Nanobody edits against a glutaredoxin domain

The target is a glutaredoxin domain-containing protein, or possibly one domain of it. Its binding site spans two strands, neighboring helices and a hydrophobic C-terminal tail.

Target sequence: MKAVVYSKDACPFCVKAINLLNEKNADIEIIKIGVDISKEDMVARIQEQAGVEVQTVPQIFLDEVYIGGFTDLDAYFDKEGALSIDLSDMTL

Starting nanobody sequence: EVQLVESGGGVVQPGRSLRLSCAASGFTIRYQYMFWVRQAPGKGLEWIGNIGRGSRTDYNPSLKSLVTISRDDSTNTLYLQMNSLRAEDTAIYYCARAVGGRYEFPYWGKGTLVTVSS

Backbone model:
């Protein structure tokens, strides 16, 4: 499982995300804001890729699929990546 | 800005095959969990399948032998191939996008009608 994590120094949720990914034996690529990419370029890239506007780190992709931040990653693993879908909440 | 447009529906005879398309804009389809669902007349929504991480596909077990989901990243388009169509496959077919890891589905197409009739 390959993970890409947008991160910065002094970021407790970034640490939590990386620790969780290590527990799952992910191959982690870290992209640091202000070193590897500007915040503005991260925002633009994720908006183009995922169609969402996000201003914070961490931002996490797993095997190229956009997951979100730490709480989204934690929820994803709680469900074990399963997509047995309850469609009762869908509005047409 | 995010938009999903299904096409390829129409009237087909039983036993024939049909490929539906879902053109996506406002995002890059490769980075999302993408779904096909359908709604037959007078029935609820039925999950057909999805494509996600590493292009892995998962299917409704009752439909698994009849359907194939694929995508073309160069055209940002999702496909549903349906084979051996039956009258009970008559439905409106929708593509949908889950946002992030929480299975939220705020983005739906308008649907494309498939009518299987002799």
């Amino acid at each position: 499982m390959k993970a890409v994590v947008y991160s910065k120094d002094a970021c407790p949720f970034c640490v939590k995300a990386i620790n969780l990914l290590n527990e799952k034996n992910a191959d982690i690529e870290i992209i640091k804001i202000g070193v590897d990419i500007s915040k503005e370029d991260m925002v633009a890239r994720i908006q183009e890729q995922a169609g969402v506007e996000v201003q914070t780190v961490p931002q996490i992709f797993l095997d190229e699929v956009y997951i979100g931040g730490f709480t989204d990653l934690d929820a994803y693993f709680d469900k074990e990546g399963a997509l047995s879908i309850d469609l009762s909440d869908m509005t047409l | 800005e995010v938009q999903l447009v299904e096409s390829g529906g129409g009237v087909v005879q039983p036993g024939r095959s049909l490929r539906l398309s879902c053109a996506a804009s406002g995002f890059t389809i490769r980075y999302q969990y993408m779904f096909w669902v359908r709604q037959a007349p007078g029935k609820g929504l039925e999950w057909i399948g999805n494509i996600g991480r590493g292009s892995r596909t998962d299917y409704n077990p009752s439909l698994k032998s009849l359907v194939t989901i694929s995508r073309d990243d160069s055209t940002n388009t999702l496909y549903l191939q349906m084979n051996s169509l039956r009258a009970e496959d008559t439905a409106i077919y929708y593509c949908a996008r889950a946002v992030g890891g929480r299975y939220e589905f705020p983005y739906w197409g308008k649907g494309t009608l498939v009518t299987v009739s002799s």

All structures and binding outcomes here are computed predictions, untested by experiment. Residues are numbered sequentially along each chain, not by an antibody scheme. Each mutant is made from and compared with the current lead, the best binder so far, and edited residues always belong to the binder.

Arg53 in CDR2 lies against target Leu62, Asp63, Val65 and Tyr76, with a salt bridge to Asp63 and a hydrogen bond to Tyr76. Does Arg53→Ile raise binding? It doesn't; predicted binding is flat, and the starting design stays. The mutant cannot be placed reliably on the target, so its contacts are unknown.

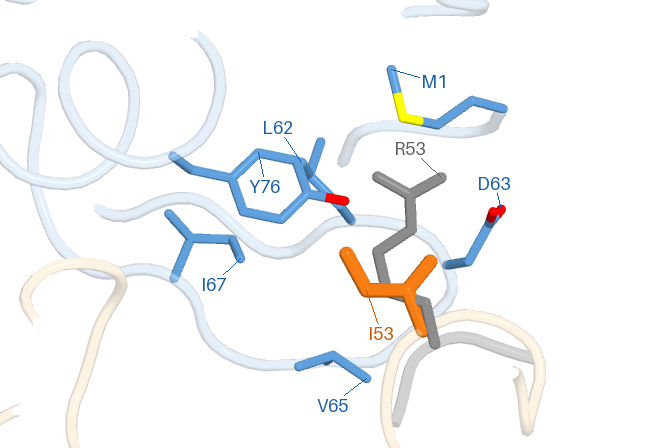
Arg53→Ile near target Leu62, Asp63, Val65 and Tyr76, with the old side chain gray, the new one orange and target residues blue. The close-ups each come from a single predicted structure, whose polar contacts are dashed; only those that persist from model to model count as bonds in the text.

Tyr31 in CDR1 rests against target Gln49, Phe61 and Glu64 and pairs its backbone with Tyr66, while binder Gly52 grazes target Val65. Does Tyr31→Leu + Gly52→Phe leave affinity intact? No, predicted affinity drops. There is no dependable pose, and this mutant alone cannot apportion the loss.

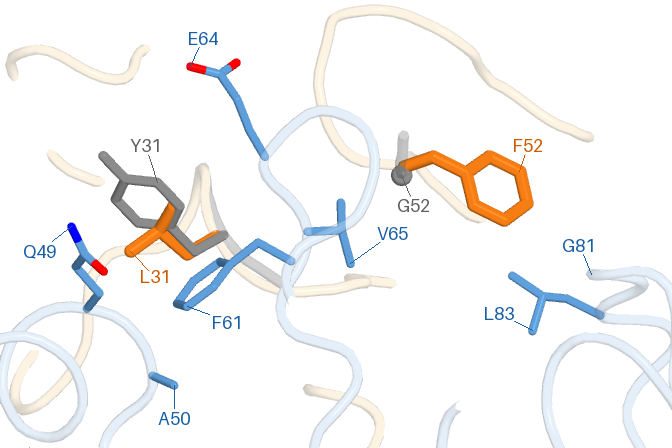
Tyr31→Leu + Gly52→Phe overlaid on the earlier pose, near target Gln49, Phe61, Glu64 and Val65.

Would ordering Tyr31→Leu alone, replacing the ring beside target Phe61, give a better binder? No, a worse one is predicted. The pose is again uncertain, but this edit suffices for a loss, perhaps because leucine lacks the ring's broad face.

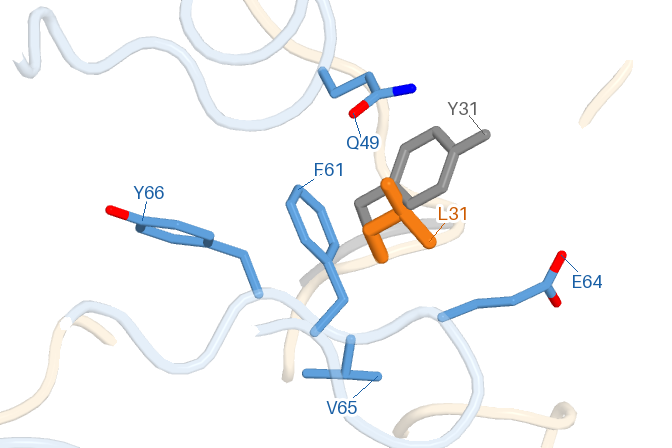
Tyr31→Leu overlaid on the earlier pose, near target Gln49, Phe61 and Glu64.

What happens to binding with Arg53→Leu, which removes the charge paired with target Asp63? It is predicted to go up, and this mutant becomes the current lead. Leucine nestles against target Leu62, Val65 and Tyr76, although binder Arg102 loses its hydrogen bond to target Thr71. This largely nonpolar patch probably suits a hydrophobic side chain, and since isoleucine brings no gain, shape seems to matter too.

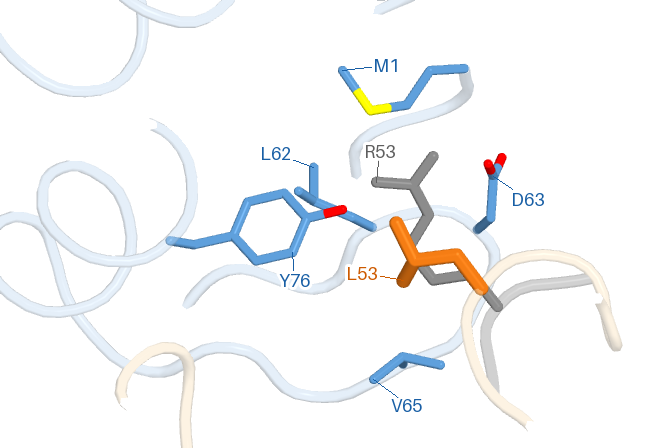
Arg53→Leu near target Leu62, Asp63, Val65 and Tyr76.

Tyr31→His changes the ring lying against target Gln49, Phe61 and Glu64. Does the binder hold on any differently? Yes, its modelled hold weakens. Histidine keeps those neighbors and the backbone pairing, and even adds a hydrogen bond to the target's Glu64 backbone. The contacts don't explain the loss, though a smaller, more polar ring may cover the surface less well.

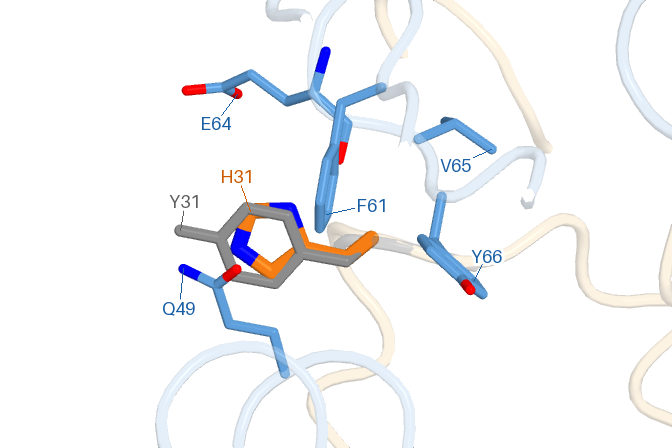
Tyr31→His near target Gln49, Phe61, Glu64 and Tyr66.

Arg97 in CDR3 hydrogen-bonds to the backbone of target Ala50. Does Arg97→Lys raise binding? It does in the prediction, and the edit is carried forward. Lysine keeps that bond, while binder Val2 meets target Gly51 and binder Trp47 leaves target Ile85. Its compact charged tip may fit this spot more easily than arginine's wide one.

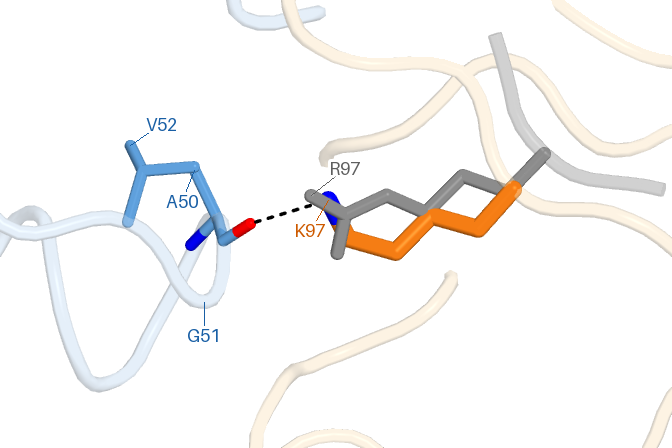
Arg97→Lys near target Ala50, Gly51 and Val52.

Thr28 in CDR1 hydrogen-bonds to the target backbone at Glu48 and Gln49, and binder Tyr31 covers target Gln49, Phe61 and Glu64. Does Thr28→Asn + Tyr31→Ala leave affinity intact? No, computed affinity drops sharply. Asparagine keeps target Gln49 but loses the bonds to Glu48, and alanine retains only the backbone pairing with target Tyr66. Either edit could contribute.

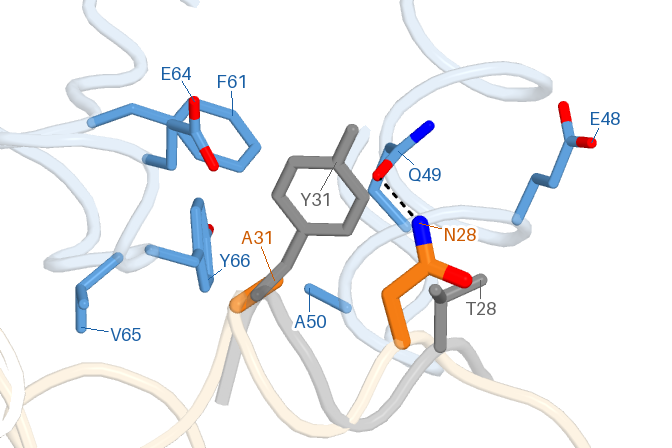
Thr28→Asn + Tyr31→Ala near target Glu48, Gln49, Phe61 and Tyr66.

Would ordering Tyr31→Ala by itself, taking the ring off that same patch, give a better binder? No, a far worse one is expected. Alanine still touches target Gln49 and pairs with Tyr66, but misses Phe61 and Glu64, and binder Thr28 loses a hydrogen bond to target Glu48. Backbone pairing apparently cannot make up for the missing ring.

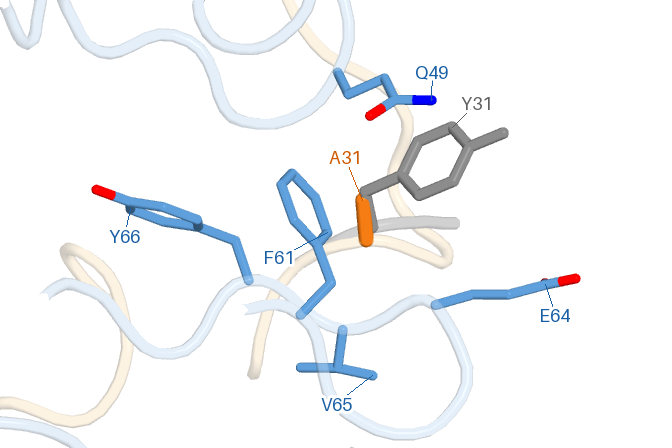
Tyr31→Ala near target Gln49, Phe61, Glu64 and Tyr66.

Phe35 in CDR1 presses against Leu83 and Ile85 in the target's tail. What happens to binding with Phe35→His? It is predicted to go down. Histidine only brushes target Ile85, and new contacts from binder Trp47, Tyr103 and Phe105 do not compensate. A polar ring is probably a poor partner for these oily side chains.

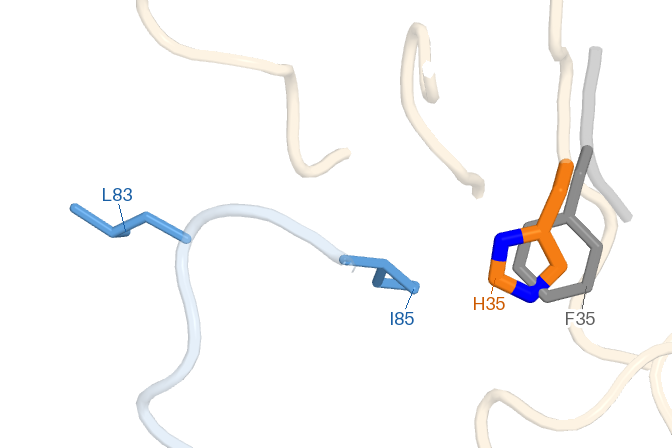
Phe35→His near target Leu83 and Ile85.

Tyr33 in CDR1 contacts target Val65, Tyr76 and Leu83. If we swap in Tyr33→Phe, does the binder hold on any differently? Yes, it is modelled to hold on better, and this becomes the current lead. The ring keeps target Val65 and Tyr76 and trades Leu83 for Ile67. The hydroxyl at tyrosine's tip may have been awkward in these nonpolar surroundings.

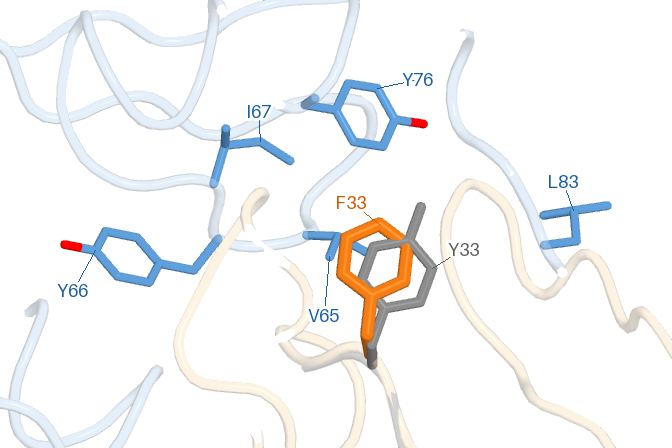
Tyr33→Phe near target Val65, Ile67, Tyr76 and Leu83.

In this lead, Tyr31 still meets target Gln49, Phe61 and Glu64. Does Tyr31→Leu raise binding here? It doesn't; it greatly lowers predicted binding. Leucine fails to reach target Phe61, and binder Thr28 loses its hydrogen bond to target Glu48 and its packing against Gln49. The tyrosine may both cover the patch and steady the surrounding loop.

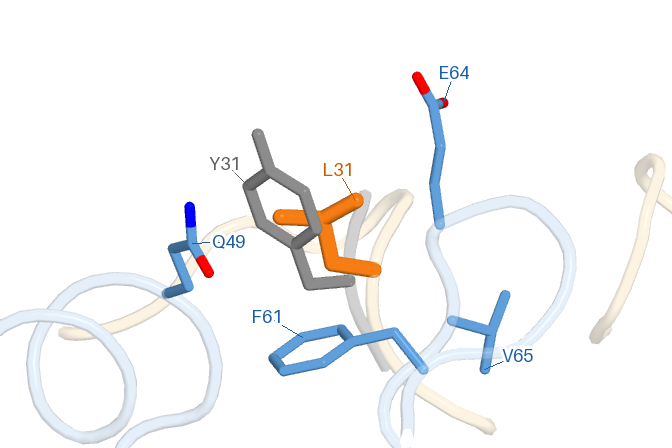
Tyr31→Leu near target Gln49, Phe61 and Glu64.

Binder Phe33 sits against target Val65, Ile67 and Tyr76. Does Phe33→Ser leave affinity intact? Yes, predicted affinity is about the same, and the current lead keeps phenylalanine. Serine merely skims target Val65, so the ring's contacts seem dispensable. The earlier gain may owe more to removing tyrosine's far-reaching hydroxyl than to aromatic packing.

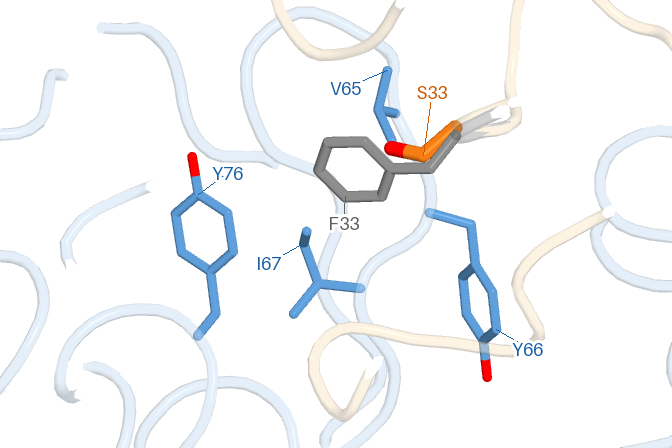
Phe33→Ser near target Val65, Ile67 and Tyr76.

Gln32 in CDR1 leans on target Ala50. Would ordering Gln32→Tyr give a better binder than the current lead? No, the prediction is a far worse binder. No trustworthy pose shows why, but there may be too little room for a bulky ring.

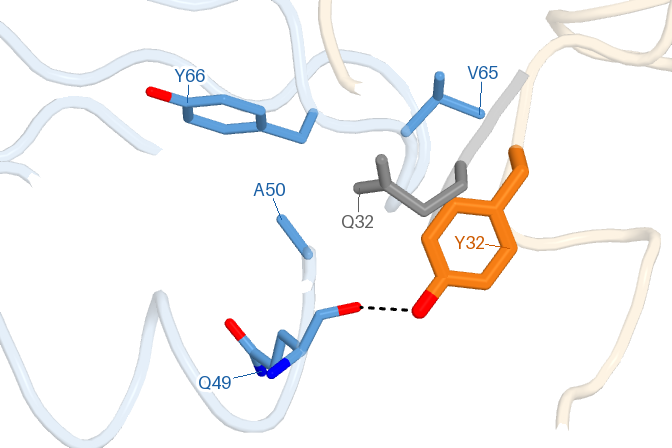
Gln32→Tyr near target Gln49, Ala50, Val65 and Tyr66.

Arg30 in CDR1 forms a salt bridge with target Glu64, while Tyr107 in CDR3 just reaches target Gly51. What happens to binding with Arg30→Ser + Tyr107→Phe? It is expected to go down. Serine makes only glancing contact with target Val65, and phenylalanine stays as peripheral as the tyrosine. The lost salt bridge is the likelier cause, though neither edit is tested alone.

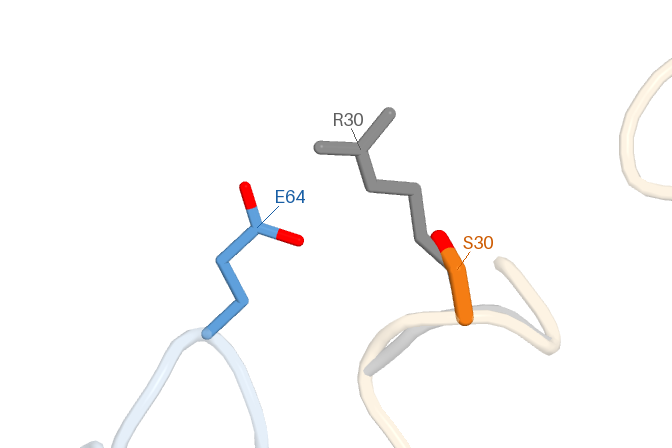
Arg30→Ser near target Glu64.

Binder Gln32 touches target Ala50, and binder Phe35 now rests on target Ile85. If we swap in Gln32→Ala + Phe35→Ile, does the binder hold on any differently? Yes, its predicted hold improves, and both edits enter the current lead. Alanine grazes target Val65 and isoleucine meets target Met90. Binder Leu53 and Arg102 also gain contact with target Asp63 and Ala75, respectively. Smaller side chains may let the surfaces settle together, but this mutant cannot separate the two edits.

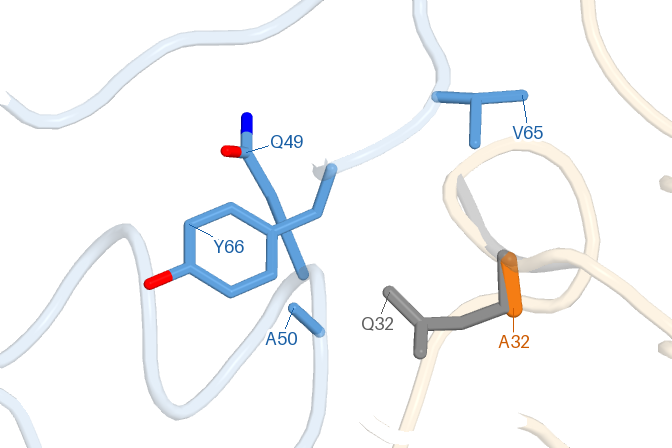
Gln32→Ala near target Gln49, Ala50, Val65 and Tyr66.

Does Ile35→Phe, restoring the ring where isoleucine meets target Met90, raise binding? It doesn't; computed binding is flat, so isoleucine stays. Phenylalanine returns to target Ile85, and either hydrophobic residue seems to serve the tail. This points to Gln32→Ala as the source of the preceding gain.

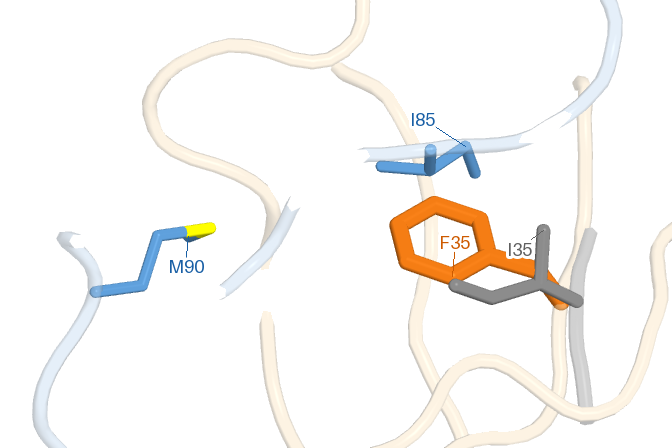
Ile35→Phe near target Ile85 and Met90.

Binder Tyr31 spans target Gln49, Phe61 and Glu64, while binder Ala32 lightly touches target Val65. Does Tyr31→Ala + Ala32→Gln leave affinity intact? No, predicted affinity drops. Glutamine regains target Ala50, but alanine gives up target Phe61 and Glu64, and binder Leu53 leaves target Asp63. Earlier mutants suggest that both edits could carry a cost.

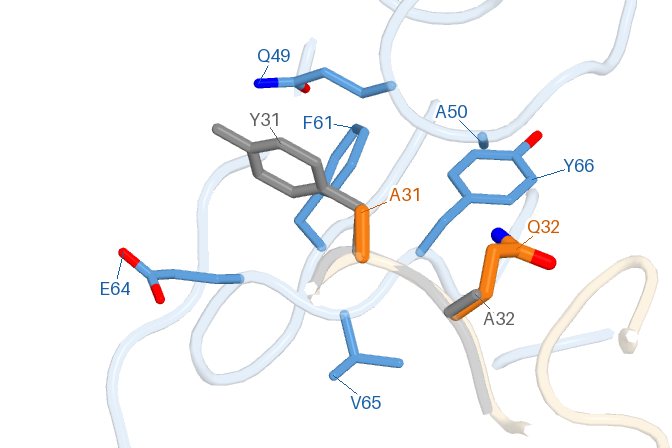
Tyr31→Ala + Ala32→Gln near target Gln49, Ala50, Phe61 and Glu64.

Binder Lys97 donates a hydrogen bond to the backbone of target Ala50. Would ordering Lys97→Arg give a better binder? No, a worse one is predicted. Arginine makes the same bond, while binder Arg30 gains packing against target Glu64 and binder Arg102 loses packing against target Asp72. These shifts give no clear explanation, but lysine is preferred in both comparisons.

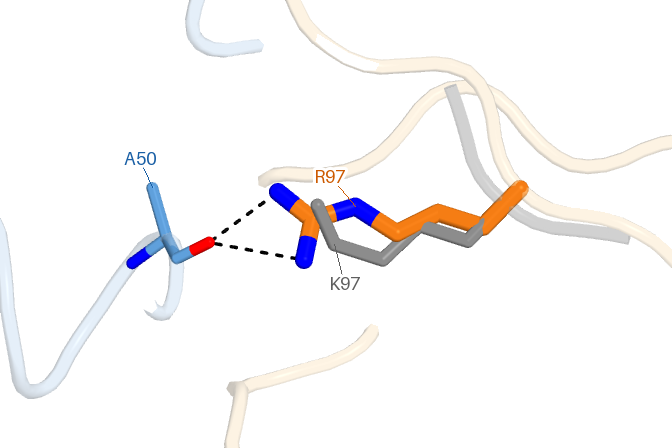
Lys97→Arg near target Ala50.

The best design overall carries Gln32→Ala + Tyr33→Phe + Phe35→Ile + Arg53→Leu + Arg97→Lys. It is predicted to bind far better than the start, with moderate confidence in its modelled interface.

Final nanobody sequence: EVQLVESGGGVVQPGRSLRLSCAASGFTIRYAFMIWVRQAPGKGLEWIGNIGLGSRTDYNPSLKSLVTISRDDSTNTLYLQMNSLRAEDTAIYYCAKAVGGRYEFPYWGKGTLVTVSS

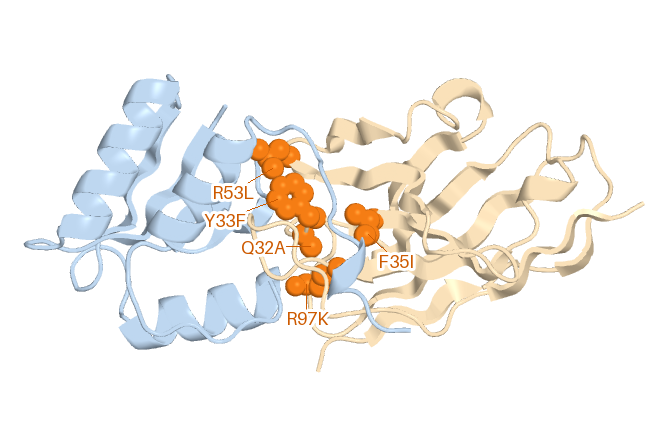
The final complex, with the target pale blue, the binder pale orange and side chains that differ from the start as orange spheres.

The predictions favor a binder anchored by Tyr31, whose ring covers target Gln49, Phe61 and Glu64 while its backbone pairs with target Tyr66. They favor a small neighbor such as alanine at binder position 32, leucine at 53 against target Leu62, Val65 and Tyr76, and lysine at 97 beside target Ala50. Binder position 33 accepts phenylalanine or serine, and 35 does best with hydrophobic isoleucine or phenylalanine. In the final model, binder Leu45, Trp47, Phe105 and Trp108 help cradle the target's tail, and binder Arg30 and Arg102 pair with target Glu64 and Asp72, though none of these is tested singly.

On the binder, the predictions argue against leucine, histidine or alanine at 31, a bulky ring at 32, tyrosine at 33, histidine at 35 and arginine at 97. More tentatively, they favor keeping the salt bridge made by Arg30.